The starting design is a 79-residue minibinder with four helices, and its target is a plant O-methyltransferase dimerisation domain-containing protein from Acacia crassicarpa.

Target sequence: MQKNHEYDVSLHALLLAAAQPYPAILNAAIELNLFKIIGEGSPKGMSPSEIASKLPNPHDSTARRLDRLLFLLASHSVLTCSSSNKVDGDGRTERLYALSPAGKYMFPNEVGASYASISTLYNHPAYMKALGNIKQVILDEEEDLFKKVHGMSIFEYMKRDPTL

Starting binder sequence: MSEELRKEHLDALAPSIFLADDPEDPKLQEAILLLKWLLAGFDDDDAYDEFDDAVDELKEEAAEAKANGETKEEFMARR

The predicted pose of the binder on its target:
């Protein structure tokens, strides 16, 4: 009981400290439309190779890189992951990916809500740069974090940068 | 530099690997995968692939330490 608590605390702390990849990987999957592609696939799931075939101009490493990205998303319950009866080129069982309930919220569909726009907004380089200054905003008097970093409000920035 | 960074990532995992009753616990696997991503991502295929071997070796070291009656603190001190 005491040992299990220490493990839970240590692991929680580690997962929090190491969580930086999640927002970027999620947004990349959204921008590549992977959730829609997977959602339109077989109920048993899609392999990285099948998913890669739906992308424009896949290269020799696309499926392998997708598998790395998708596996991390599945470990965080945005997708589900199962094994097929086939093996990949490394002799490992091929992974199949399907939507989790959370994954249905990552593109427009019948659930009626999508968080794709929020993900893209908060993964914009301007927002990520502003987040790098949170310590300084706490220590300094500043109107807001975004204005500290960029010299204008986010609303003024959005008028000048069409990618937001 | 690469070897030094890999050791830093393994040292971050070591307490949780030592404390785990099940080395295949899904949350531990998630932490291992996150650190592998932070270490190598897409930039270094060899480091990405070799990290799994290094983690397996660490699991074996932790299991041996526990079988010898070491505490977590003793295990971490000799790393």
């Amino acid at each position: 009981m005491q040992k299990n608590h220490e493990y839970d605390v240590s692991l929680h702390a580690l997962l929090l400290a190491a969580a930086q990849p999640y927002p970027a990987i999620l947004n990349a999957a959204i921008e590549l439309n992977l959730f829609k592609i997977i959602g339109e696939g077989s109920p048993k799931g899609m392999s990285p190779s099948e998913i890669a075939s739906k992308l424009p101009n896949p290269h020799d490493s696309t499926a392998r890189r997708l598998d790395r990205l998708l596996f991390l998303l599945a470990s965080h319950s945005v997708l589900t992951c199962s094994s097929s009866n086939k093996v990949d080129g490394d002799g490992r069982t091929e992974r199949l990916y399907a939507l989790s309930p959370a994954g249905k919220y990552m593109f427009p569909n019948e659930v009626g809500a999508s968080y794709a726009s929020i993900s893209t907004l908060y993964n914009h380089p301007a927002y990520m740069k502003a987040l790098g200054n949170i310590k300084q905003v706490i220590l300094d008097e500043e109107e807001d974090l975004f204005k500290k970093v960029h010299g204008m409000s986010i609303f003024e920035y959005m008028k000048r940068d069409p990618t937001l | 530099m690469s070897e030094e960074l890999r050791k830093e990532h393994l040292d971050a995992l070591a307490p949780s690997i030592f404390l785990a009753d099940d080395p295949e616990d899904p949350k531990l696997q998630e932490a291992i995968l996150l650190l592998k991503w932070l270490l190598a991502g897409f930039d270094d295929d060899d480091a990405y692939d070799e990290f799994d071997d290094a983690v397996d070796e660490l699991k074996e070291e932790a299991a041996e330490a526990k079988a010898n009656g070491e505490t977590k603190e003793e295990f971490m001190a000799r790393r």

All structures and binding outcomes described here come from computation, and none has been measured.

The binder's second helix lies across a largely nonpolar, helical surface of the target. Binder L34 sits among target A18, P21, Y22 and L72, while binder W37 rests against target I25, R68, L69 and L72. To one side, the binder's first helix and the following loop meet target Y7. To the other, binder D45 forms salt bridges with target R64 and R68. Each mutant is compared with its parent, the best design up to that point.

## Mutant 1: positions 15 and 19

The substitutions are P to A at position 15 and L to F at position 19, and computed binding goes down. Both lie in the first helix. P15 only grazes target S10, and alanine makes no lasting contact. F19 meets target E6 and Y7 just as leucine does, so the larger ring finds no new partner. Elsewhere, binder L33 loses target L72, but neither substitution can be singled out as the cause.

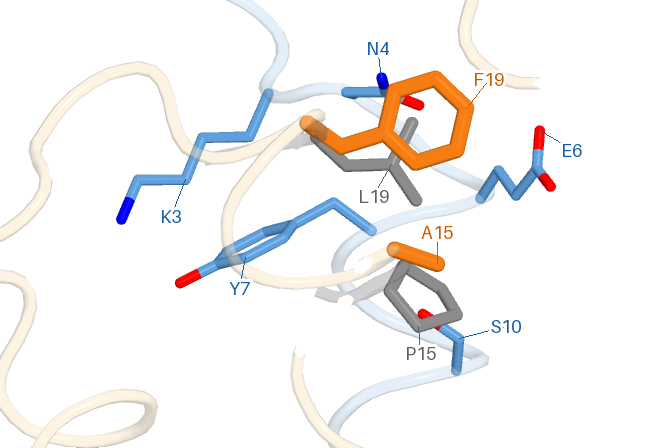
Binder substitutions L19F and P15A near target E6, Y7 and S10, with old side chains in gray, new ones in orange and target residues in blue. In every panel, a dashed line is a polar contact in that particular model; a bond that most other predictions lack is treated as absent in the text.

## Mutant 2: positions 16 and 48

Changing S to R at position 16 and Y to L at position 48 is predicted to be neutral. In the first helix, arginine keeps serine's contact with target Y7 and its hydrogen bond to S10, and also reaches L11. In the third helix, leucine takes over tyrosine's contact with target R68. The main contacts survive, which may explain why the parent is neither surpassed nor weakened.

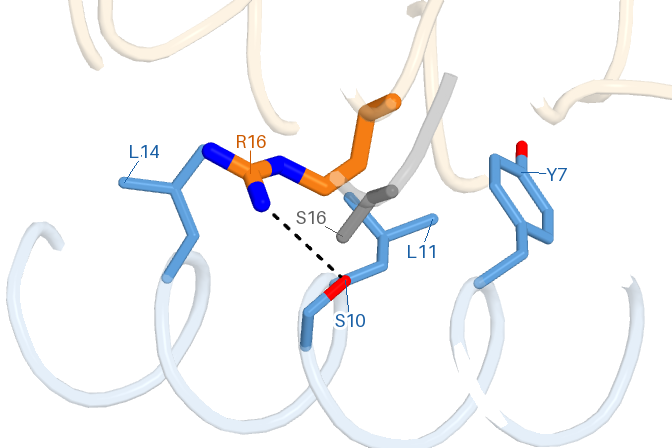
Binder S16R beside target Y7, S10, L11 and L14.

## Mutant 3: positions 25 and 34

With D to H at position 25 and L to V at position 34, predicted binding is sharply reduced. The mutant cannot be placed reliably on the target, so its contacts are unknown. In the parent, loop residue D25 hydrogen-bonds to target Y7, and L34 occupies the pocket around target A18, P21, Y22 and L72. Histidine may lose that bond, and valine may be too short for the pocket.

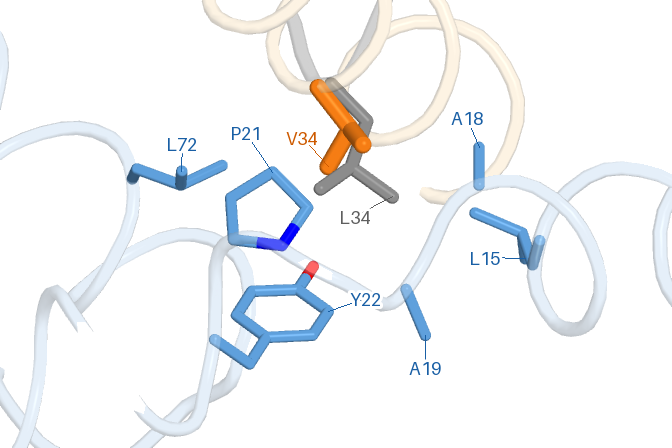
Binder L34V laid onto the parent's pose, with target A18, P21, Y22 and L72.

## Mutant 4: positions 34 and 72

Substituting L to R at position 34 and K to S at position 72 is computed to be unfavorable. R34 hydrogen-bonds to the backbone of target L15 and stays near A18 and P21, but gives up Y22 and L72. In the fourth helix, serine loses the salt bridge that lysine makes with target E6. A charge in a nonpolar pocket and a missing ion pair are both plausible costs.

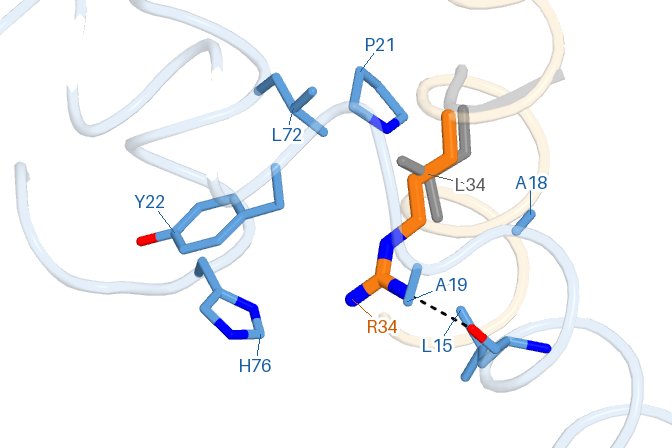
Binder L34R among target L15, A18, P21, Y22 and L72.

## Mutant 5: position 33

After the single substitution L to E at position 33, predicted binding is essentially unchanged, and the parent stays. Glutamate lies against target F71 and L72, as leucine does. This second-helix position probably sits at the rim of the interface, where the side chain's carbons can touch the target while its charge stays in water.

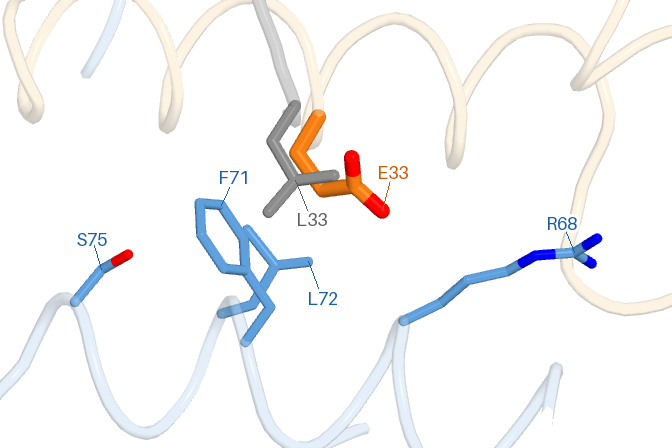
Binder L33E beside target F71, L72 and S75.

## Mutant 6: positions 25 and 42

This mutant carries D to N at position 25 and F to D at position 42, and computed binding goes down steeply. No dependable bound arrangement emerges. Both are loop positions: in the parent, D25 bonds to target Y7 and F42 leans on target R65. Aspartate might seem a natural partner for arginine, but it removes a broad nonpolar surface. Mutant 3 also replaces D25, which hints that this residue matters, although it is never changed alone.

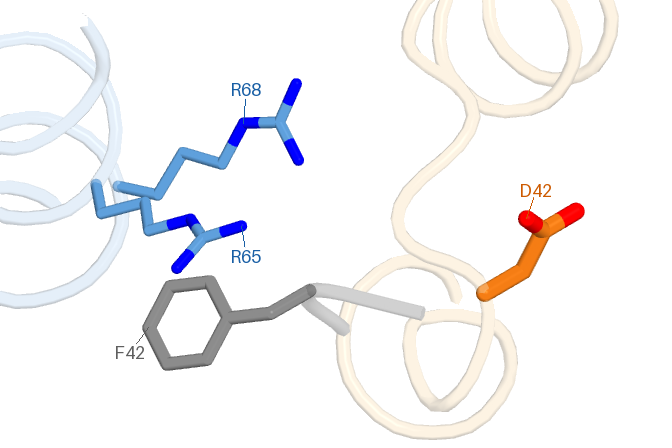
Binder F42D laid onto the parent's pose, with target R65 and R68.

## Mutant 7: position 16

The substitution S to V at position 16 is predicted to be beneficial, and this mutant becomes the parent. Valine gives up the hydrogen bond to target S10 but nestles against Y7, S10 and L11. A compact nonpolar group seems to suit this patch better than a hydroxyl. Arginine also reaches L11 in mutant 2, without a net gain, but it brings a charge and a second substitution.

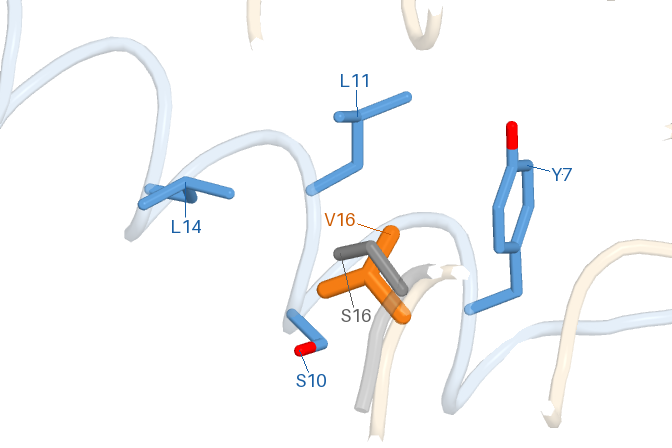
Binder S16V beside target Y7, S10 and L11.

## Mutant 8: positions 34 and 72

Combining L to Y at position 34 with K to R at position 72 is computed to be strongly unfavorable. R72 preserves the salt bridge to target E6. Y34 spreads to target L15, A19 and H76, hydrogen-bonding to the last. However, binder E30 loses its bond to target Y22, and binder W37 loses its bond to the target R68 backbone. The ring may be displacing its neighbors.

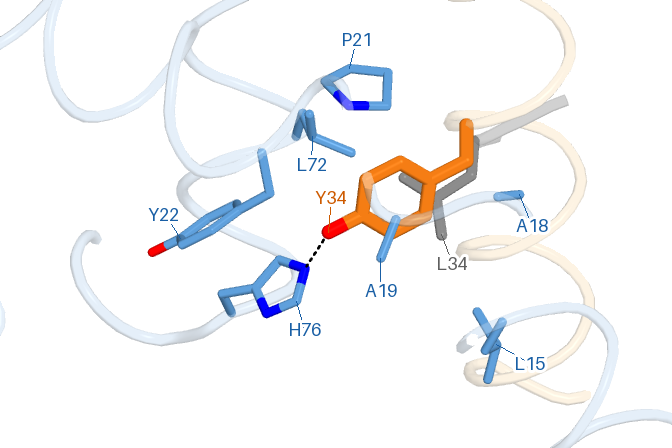
Binder L34Y among target L15, A18, A19, P21, Y22, L72 and H76.

## Mutant 9: position 34

With L to F at position 34 alone, predicted binding is reduced. Phenylalanine reaches target L15, A19 and H76 but leaves P21, and binder E30 again loses its bond to target Y22. Since no charge or hydroxyl is introduced, the likely difficulty is the size and flatness of the ring.

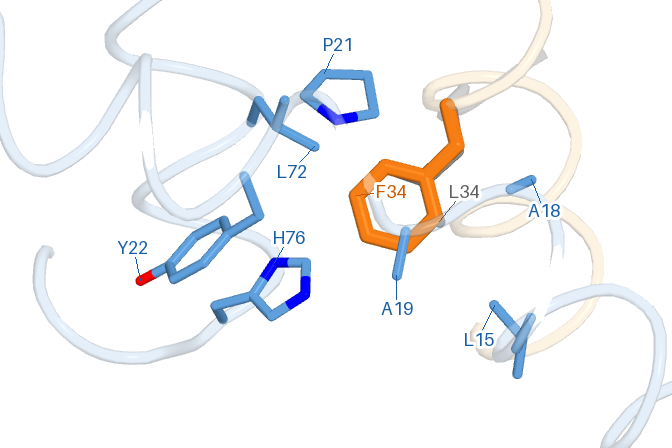
Binder L34F with target L15, A18, A19, P21, Y22, L72 and H76.

## Mutant 10: position 34

The substitution L to I at position 34 is predicted to be deleterious. Isoleucine keeps target A18, P21 and Y22 but no longer reaches L72. It has leucine's volume but branches closer to the backbone, which suggests that the pocket selects for shape as well as nonpolar character.

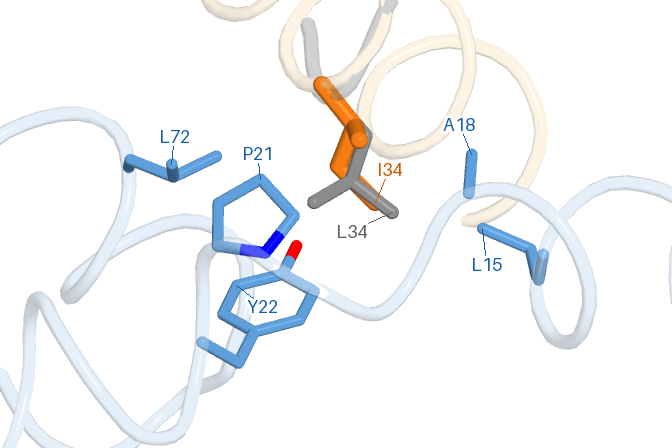
Binder L34I with target A18, P21, Y22 and L72.

## Mutant 11: positions 13 and 49

When L to H at position 13 accompanies D to E at position 49, computed binding goes down. Either residue at 13, in the first helix, only brushes target L14, and either acid at 49, in the third, pairs with target R92. These local contacts do not explain the result. Elsewhere, binder V16 loses target S10, and the backbones of binder G41 and D43 lose their hydrogen bonds to target R68.

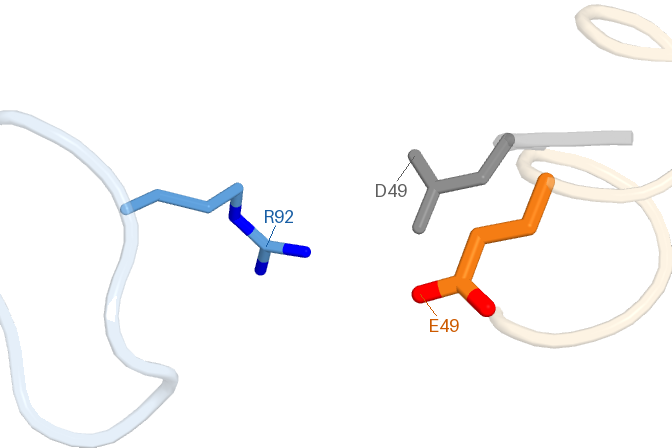
Binder D49E beside target R92.

## Mutant 12: positions 30 and 48

The pair E to A at position 30 and Y to W at position 48 is computed to be favorable, and both pass into the new parent. In the second helix, alanine surrenders glutamate's hydrogen bonds to target Y22 and H76 and touches the surface only lightly, while binder L34 gains target A19 and H76. W48 offers target R68 a broader aromatic face than tyrosine does. Either extra room for L34 or better contact with arginine could account for the gain.

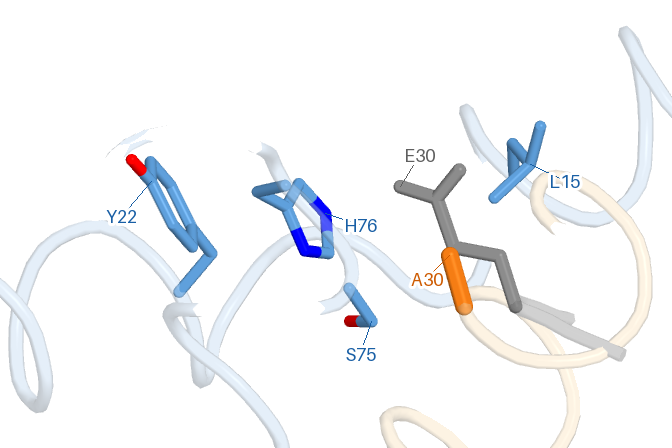
Binder E30A near target L15, Y22, S75 and H76.

## Mutant 13: positions 33 and 38

With L to E at position 33 and L to G at position 38, predicted binding is improved, and both substitutions are carried forward. E33 retains target F71 and L72. At 38, also in the second helix, leucine lies against target A18 and P21, whereas glycine only skims P21. The neutral result of mutant 5 points toward glycine, but that comparison uses a different parent. Relief of crowding is possible, though the contacts show no clear reason for the gain.

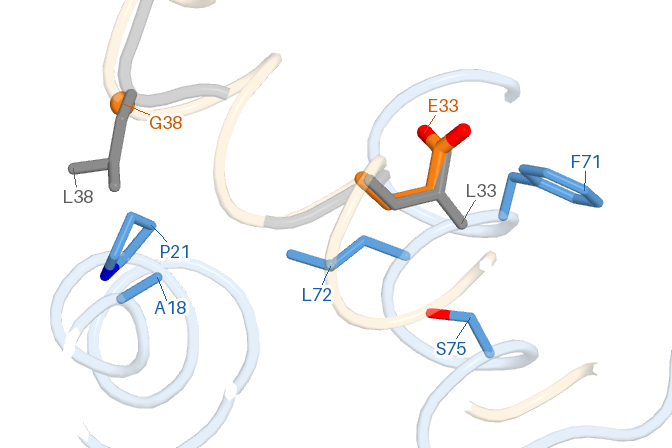
Binder L33E and L38G with target A18, P21, F71, L72 and S75.

## Mutant 14: positions 29 and 33

Changing Q to E at position 29 and E to N at position 33 is predicted to be deleterious. In the second helix, E29 touches target F71 as glutamine does. N33 keeps target F71 and L72 and adds a hydrogen bond to S75. The contacts leave the decline unexplained, although asparagine's weaker helix propensity or the new charge beside F71 could contribute.

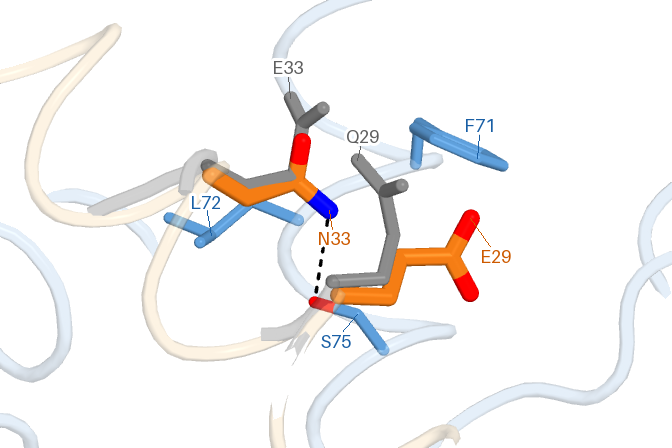
Binder E33N and Q29E beside target F71, L72 and S75.

## Mutant 15: positions 28 and 34

With L to R at position 28 and L to W at position 34, computed binding goes down markedly. R28, in the second helix, keeps leucine's contact with target L11 and adds a hydrogen bond to Y7. W34 extends to target I25 and bonds to S75, but binder A30, E33 and L35 lose target S75, L72 and A18, respectively. A large ring again appears to unsettle the helix, though R28 may share the cost.

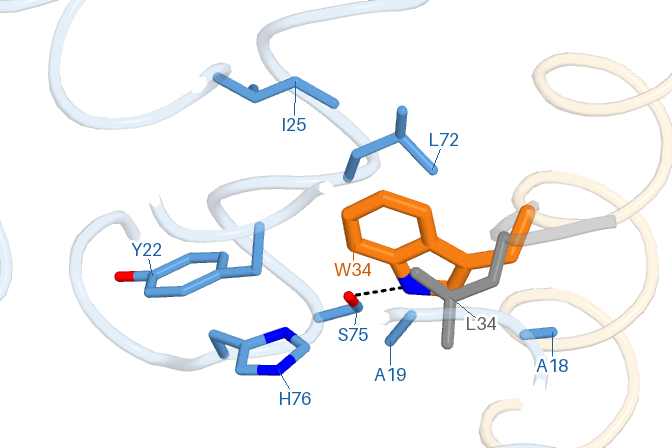
Binder L34W among target A18, A19, Y22, I25, L72, S75 and H76.

## The final design

Mutant 13 is the best design overall, with a confidently modelled interface and much better predicted binding than the start. It carries V16, A30, E33, G38 and W48.

Final binder sequence: MSEELRKEHLDALAPVIFLADDPEDPKLQAAIELLKWGLAGFDDDDAWDEFDDAVDELKEEAAEAKANGETKEEFMARR

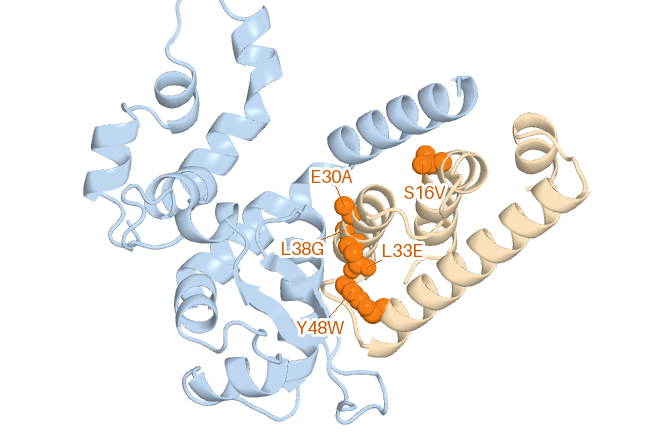
The final complex, with the target in pale blue, the binder in pale orange and side chains that differ from the start as orange spheres.

The predictions favor a nonpolar core on the binder's second helix. Leucine at 34 suits the pocket formed by target A18, P21, Y22 and L72, and every mutant with an aromatic, charged or beta-branched replacement fares worse. W37, never varied, covers the adjoining surface. Nearby, the favored design has small residues at 30 and 38, each introduced alongside another substitution, and position 33 accepts leucine or glutamate.

At the flanks, the predictions favor valine at 16 against target Y7 and L11. The best design also has tryptophan at 48 against target R68, acids at 45 and 49 facing target R64, R68 and R92, and lysine at 72 opposite target E6. Binder D25 and F42 are prudent to keep, although the evidence comes only from double mutants. Avoid trading a close nonpolar fit for extra bulk or an added hydrogen bond, since on this target more contacts often come with lower predicted binding.